# Interface mutations in a nanobody designed against a Rap1a/Tai family immunity protein

Target, a Rap1a/Tai family immunity protein from the Pseudomonas syringae group (possibly a single domain): MKSVLLLGMLTFWWAGYAIADGNALLKQCQSAQQLIDGNQISSTYDAGECIGTLQATVDTLEIARHTFSNDKNKPLAPLICWPSNKVIPKTQGLRIVIKYLEQHPQELHLNGSTLAVLALAGAFPCK

Starting nanobody (VHH), numbered sequentially rather than by an antibody scheme: QVQLQESGGGLVQPGGSLRLSCAASGDFFDILFVGWYRQAPGHQRELVAVKMIGRPAKYTESVKGRFTISRDNARKMVYLQMNSLKPEDTAVYYCNALLVVARGGRSAFGVYWGQGTQVTVSS

The two are predicted to dock like this:
Amino acid sequence: MKSVLLLGMLTFWWAGYAIADGNALLKQCQSAQQLIDGNQISSTYDAGECIGTLQATVDTLEIARHTFSNDKNKPLAPLICWPSNKVIPKTQGLRIVIKYLEQHPQELHLNGSTLAVLALAGAFPCK
Amino acid sequence: QVQLQESGGGLVQPGGSLRLSCAASGDFFDILFVGWYRQAPGHQRELVAVKMIGRPAKYTESVKGRFTISRDNARKMVYLQMNSLKPEDTAVYYCNALLVVARGGRSAFGVYWGQGTQVTVSS
Repeated sequence: MKSVLLLGMLTFWWAGYAIADGNALLKQCQSAQQLIDGNQISSTYDAGECIGTLQATVDTLEIARHTFSNDKNKPLAPLICWPSNKVIPKTQGLRIVIKYLEQHPQELHLNGSTLAVLALAGAFPCK
Repeated sequence: QVQLQESGGGLVQPGGSLRLSCAASGDFFDILFVGWYRQAPGHQRELVAVKMIGRPAKYTESVKGRFTISRDNARKMVYLQMNSLKPEDTAVYYCNALLVVARGGRSAFGVYWGQGTQVTVSS
């Protein structure tokens, strides 16, 4: 009588929110740069995703500085060294991440949060 | 349900070697930072080696040249090779790691500790 097989298949393919790789992160952060520059924004959602990833990355690098540093005996140098011992402005962090992603197209298939860490920590090494 | 599990500890004579392993299990994408800590009886826990993705490992002076941290990215494993062991290396050794994990359909960061493995160096 009725062929109802088609309706069930369309609703369960929320393909999921794919975990953003470097390609997606670059697109997201380009939208964030448009927002900051006062330009027409390709996607407000993408800009928000980038800003959220950037915030999480900076917060995590601060936690890691304390977790993987032994302050009592100072036997190991810190893993990241912010200029003037202060976390950089978000607009500077945004530009660093975009530049890293543009300069490393061979890595863009990797996890976007991993690449954000590599970009920011790589920009501010410690002696 | 990410978990870290150390293995490879044991009793060894001075001058001997051990390789500690830290296995990360659960839904995660990457290991970003790993630290090896040790705690001897009556002492505070101390960081002895650290490795960040994309950077050379760093070591405290007391183990430099004798201990080597390494990663096997394909197997999601971290190792601490300990050579030329001395009685003062006797401690419980802990793996600590910063991971990129899946949470709510997004990437997130998490810090995890293993339960420790005993290393005893004695005649």

The target site comprised helical stretches at Y45–E49, A56–F68 and S113–G122, together with loop residues including I19, L76–L79 and N111. All structures and binding effects were computed, and none was measured. Each design was made from, and compared with, the best design so far, termed the parent sequence.

## The CDR2 edge and the CDR3 loop

Carrying Y59H, the binder was predicted to be unchanged in binding. Both tyrosine and histidine at this CDR2 position only grazed target L76, suggesting a peripheral role. The parent sequence was retained.

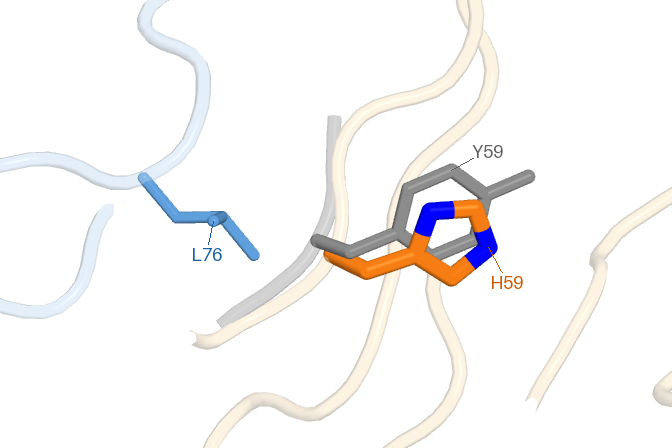
Y59H beside target L76, with the old side chain in gray, the new one in orange and target residues in blue. Here and below, any dashes link polar atoms that lie close in one sampled model; the text counts only contacts that most of the models share.

The F109L variant was predicted to bind the target worse and was set aside. In CDR3, F109 lay against target A56, T57, T60, S113 and V117. Leucine kept all but A56, while binder L98 lost T60 and other contacts rearranged. A poorer fit across these helices may have outweighed gains elsewhere.

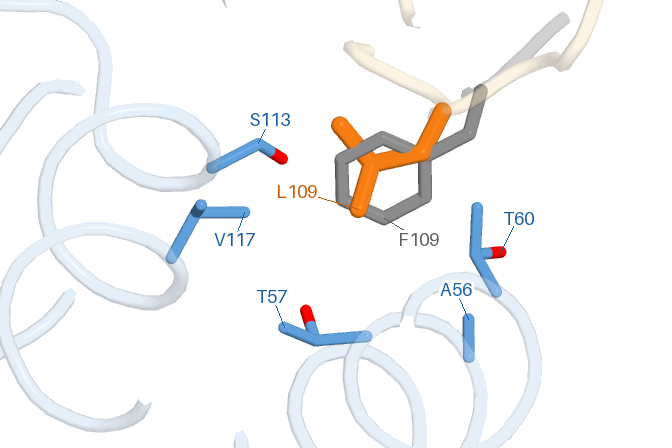
F109L with target A56, T57, T60, S113 and V117.

The R106H variant was compared with the parent sequence, and its predicted binding was judged equivalent. In CDR3, arginine formed a salt bridge with target E49 and a hydrogen bond to Y45, whereas histidine made a hydrogen bond to E49. A polar partner for this carboxylate appeared sufficient. R106 was retained.

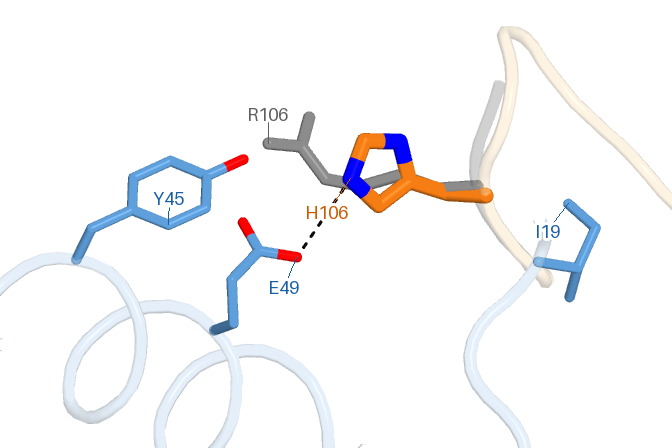
R106H with target I19, Y45 and E49.

## CDR1 and the target helix at T114 and V117

Against the target, L32A made for a far worse predicted binder. In CDR1, L32 rested on target T114 and V117, but alanine made no stable contact, probably being too short to cover their methyl groups. The mutation was discarded.

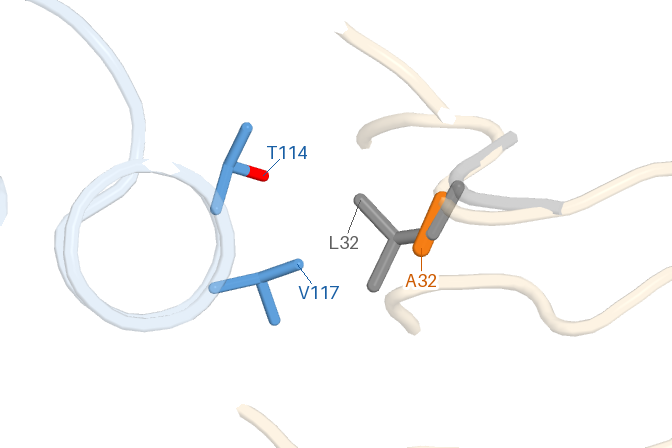
L32A with target T114 and V117.

Carrying L32I, the binder was predicted to be improved in binding. Isoleucine touched the same target residues, T114 and V117, so the contacts did not explain the gain, although its different branching may have fitted more closely. This design became the parent sequence.

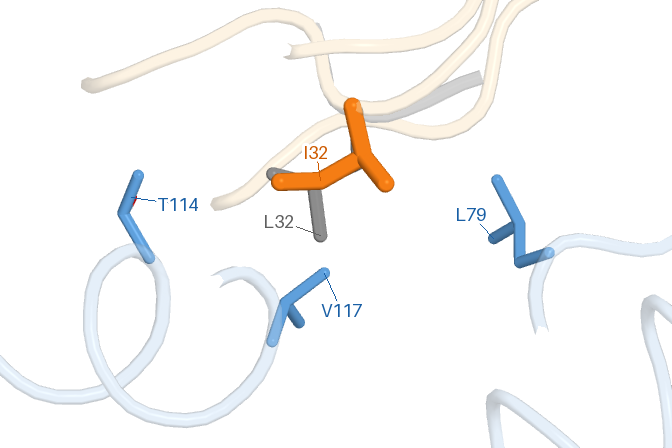
L32I with target L79, T114 and V117.

The variant combining F29Q, G105P and F109L was predicted to bind far worse and was dropped. In CDR1, Q29 traded nonpolar contact with target I19 and N111 for a hydrogen bond to N111. CDR3 position 105 remained marginal, and L109 lacked the contacts with target A56 and V117. F109L had been unfavorable alone, but the share of each mutation here was unresolved.

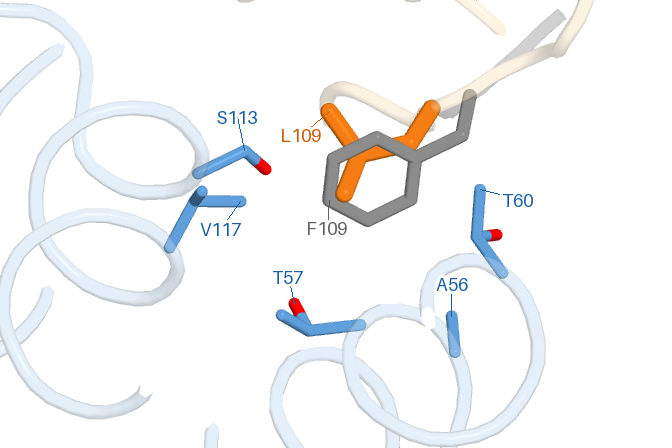
F109L with target A56, T57, T60, S113 and V117.

A design with I32V, R55M and R106Q was assessed next, and its predicted binding was judged worse. V32 kept target V117 but lost T114. In CDR2, M55 touched target P125 but could not replace arginine's hydrogen bonds to the backbone of P78, L79 and A121. Neutral Q106 lost the salt bridge to E49, and the pose shifted. Any of these changes could have contributed, and none was kept.

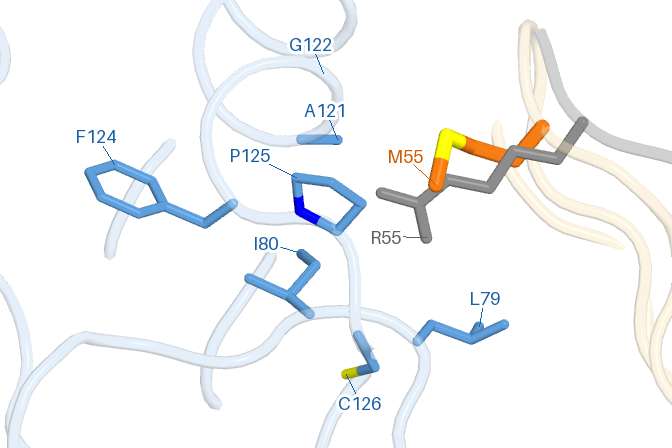
R55M with target L79, A121, G122 and P125 among the surrounding residues.

## The target loop at L79 and the helix at T60

M52F made for a binder with essentially unchanged predicted binding. In CDR2, methionine touched target L79, while phenylalanine also covered A77 and P78. The broader contact brought no evident advantage in this background, and M52 was retained.

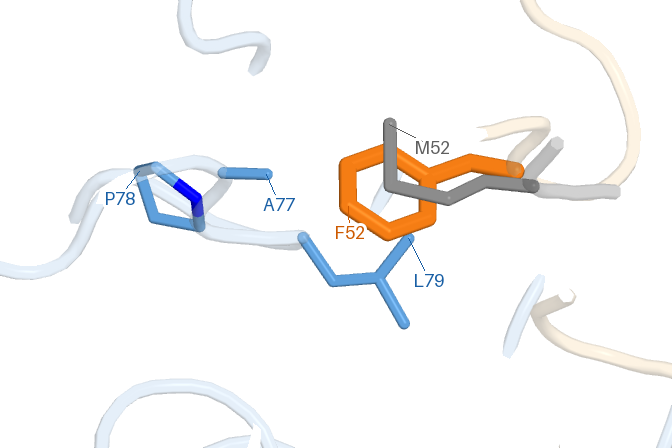
M52F with target A77, P78 and L79.

Carrying F109P, the binder was predicted to be improved in binding. Proline kept target A56, T60 and V117, gave up T57 and S113, and added a backbone hydrogen bond to T60. Binder M52, L98 and V100 gained contacts with target A121, V117 and S113, respectively. Since leucine had fared worse, smaller size alone was an unlikely explanation; the proline ring may have held CDR3 in a suitable conformation. This design became the parent sequence.

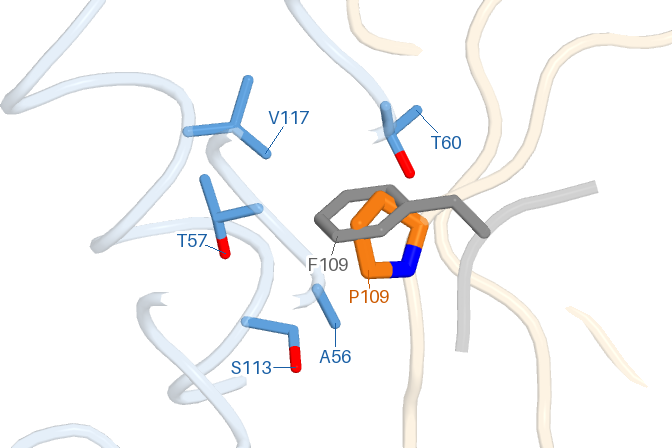
F109P with target A56, T57, T60, S113 and V117.

## CDR1 and CDR3 on the central helices

The I32R, N96L and G110N variant was predicted to bind far worse, and no reliable complex was obtained. In the parent sequence, I32 met target T114 and V117, while CDR3 residues N96 and G110 contacted F68 and skimmed T60, respectively. A long, charged arginine plausibly suited the patch at V117 poorly, but its effect was not isolated. The design was discarded.

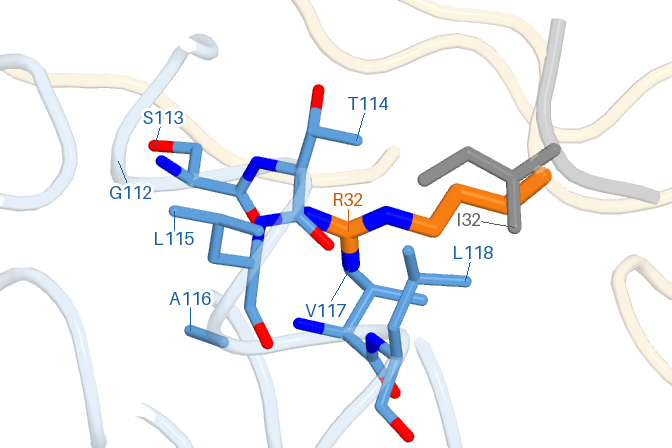
I32R, overlaid on the parent pose, with target T114, V117, L118 and their neighbors.

I32Y was then evaluated alone, and its predicted binding was judged far worse. The model could not place the binder with confidence. Together with the alanine result, this suggested that target T114 and V117 accommodated a medium aliphatic side chain, with tyrosine too bulky. I32 was retained.

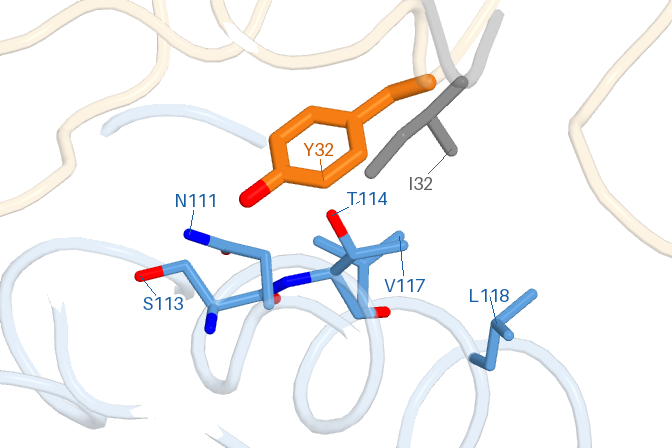
I32Y with target N111, S113, T114, V117 and L118.

Against the target, V100N made for a far worse predicted binder and was not adopted. In CDR3, valine lay against target S113 and T114, whereas asparagine formed hydrogen bonds to N111 and T114. Binder L98 also lost V117, and P109 lost A56. The new bonds apparently failed to offset the lost packing and the cost of desolvating an amide.

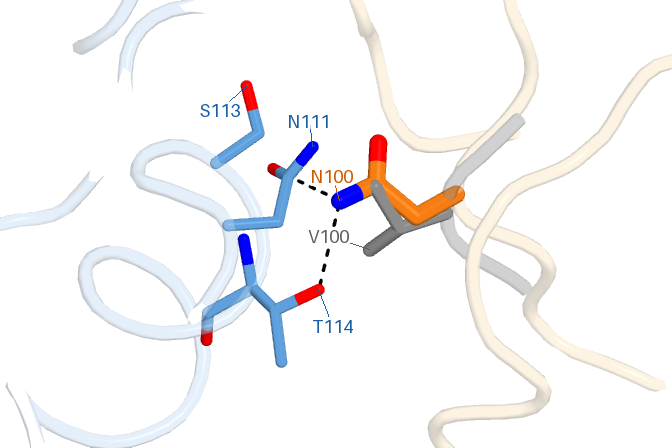
V100N with target N111, S113 and T114.

Carrying F33L, G35F and R106H, the binder was predicted to be greatly impaired in binding. In CDR1, L33 kept target L79 but lost F68, which the new F35 contacted instead, and binder Y37 also lost F68. H106 formed a hydrogen bond to E49 in place of the salt bridge. Because R106H had been neutral earlier, repacking around F68 was the likelier cause. The parent sequence stayed.

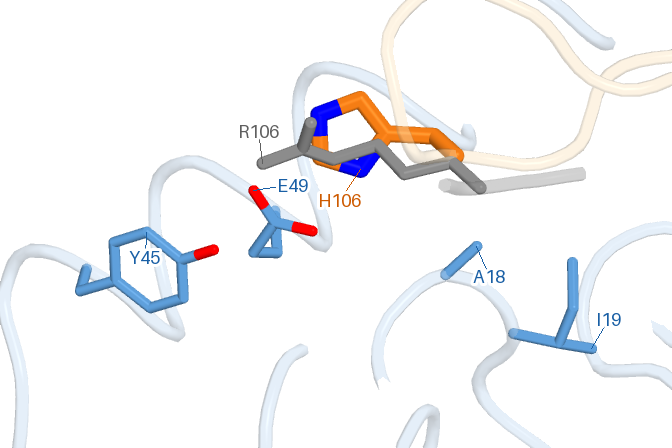
R106H with target A18, I19, Y45 and E49.

## CDR2 near F68 and the flanking loops

The variant combining I32L, M52F and I53Y was predicted to bind the target better. Restored L32 kept target T114 and V117, and Y53 in CDR2 kept L118. F52 covered F68, A77 and L79, where methionine had met L79 and A121. Binder F33 gained V117 and A121, and P109 gained T57, although Y37 lost F68. Nonpolar packing thus appeared broader, but no single mutation could be credited. All three entered the new parent sequence.

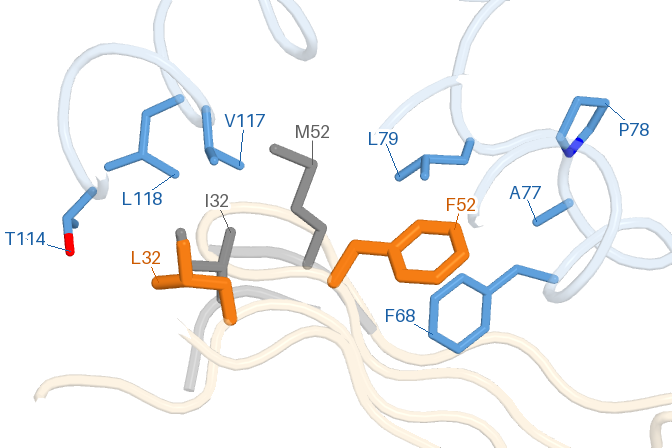
M52F and I32L with target F68, A77, P78, L79, T114, V117 and L118.

A design with F29L, F52L and S107P was compared with this parent, and its predicted binding was judged far worse. No dependable pose emerged. F29 had contacted target I19, F52 had bridged F68 and the L79 loop, and S107 in CDR3 had made hydrogen bonds to N111 and S113. Proline lacks serine's hydroxyl and backbone NH, which may have contributed. The design was dropped.

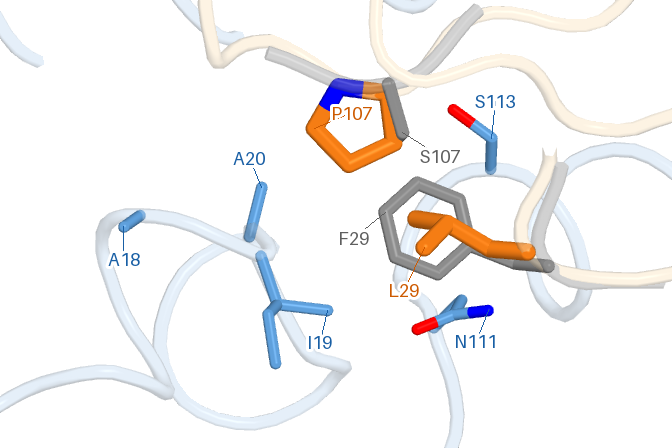
S107P and F29L with target A18, I19, A20, N111 and S113.

F52L alone made for a worse predicted binder. Leucine kept target L79 but lost F68 and A77, suggesting that the aromatic ring's reach mattered in this background, although methionine had matched it in an earlier one. The decline was smaller than in the preceding design, implicating F29L, S107P or both there. F52 was retained.

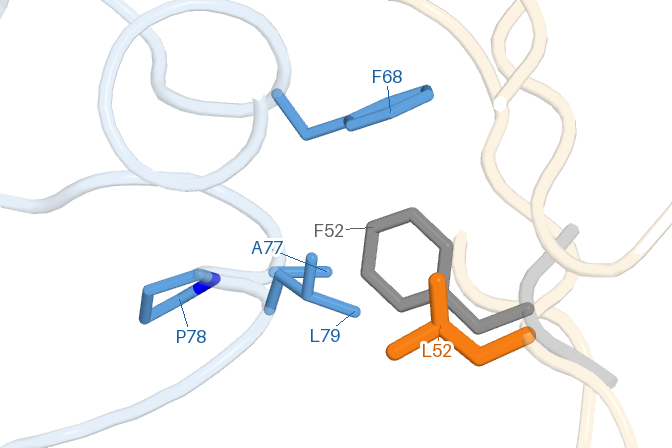
F52L with target F68, A77, P78 and L79.

Carrying F29G, S107A and P109R, the binder was predicted to be severely impaired in binding. G29 lost target I19, and A107 lost the hydrogen bonds to N111 and S113. R109 kept A56 and T60 and bonded to S113, but lost T57, V117 and the backbone hydrogen bond to T60. The pose shifted, and the individual effects could not be separated. The design was set aside.

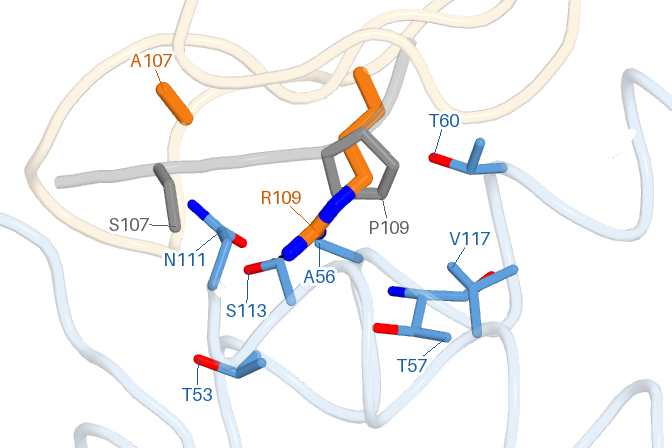
P109R and S107A with target A56, T57, T60, N111, S113 and V117.

The F29W, D30R and L98Y variant was predicted to bind far worse, with no trustworthy placement on the target. In the parent sequence, F29 met target I19, D30 in CDR1 formed a hydrogen bond to T114, and L98 lay against T60 and V117. Crowding by the larger side chains and the charge reversal were both possible causes. None of the mutations was kept.

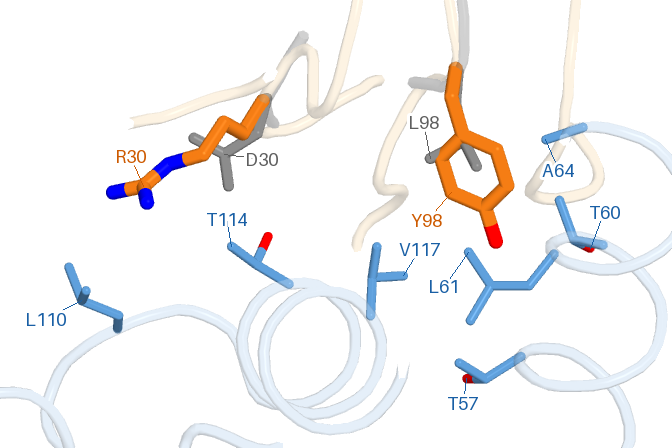
L98Y and D30R, overlaid on the parent pose, with target T57, T60, L61, A64, T114 and V117.

## The resulting interface

The best design carried M52F, I53Y and F109P relative to the start. It was predicted to bind far better than the starting nanobody, and its interface was modelled with confidence.

Final sequence: QVQLQESGGGLVQPGGSLRLSCAASGDFFDILFVGWYRQAPGHQRELVAVKFYGRPAKYTESVKGRFTISRDNARKMVYLQMNSLKPEDTAVYYCNALLVVARGGRSAPGVYWGQGTQVTVSS

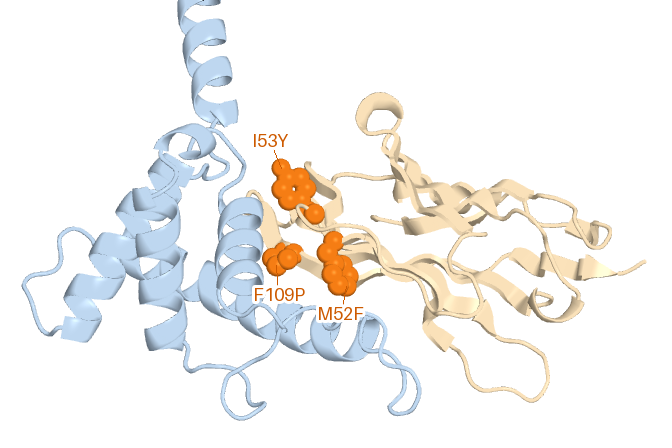
The final complex, with the target in pale blue, the binder in pale orange and side chains that differ from the start as orange spheres.

The predictions favored closely fitted nonpolar side chains on the target's helices: leucine or isoleucine at binder position 32 against T114 and V117, valine at 100 against S113 and T114, and proline at 109 against A56, T60 and V117. In the final background they favored phenylalanine at 52, spanning target F68, A77 and L79. Binder F29, F33, Y53 and L98 extended this packing, and D30, R55 and S107 supplied hydrogen bonds, although these positions were varied only in combination. Position 106 accepted arginine or histidine opposite target E49, and position 59 tolerated histidine.

The predictions argued against a very small or bulky aromatic residue at 32, asparagine at 100, and leucine at 52 or 109. Extra contacts or hydrogen bonds did not by themselves improve predicted binding, particularly when they displaced nonpolar packing near target T114 and V117.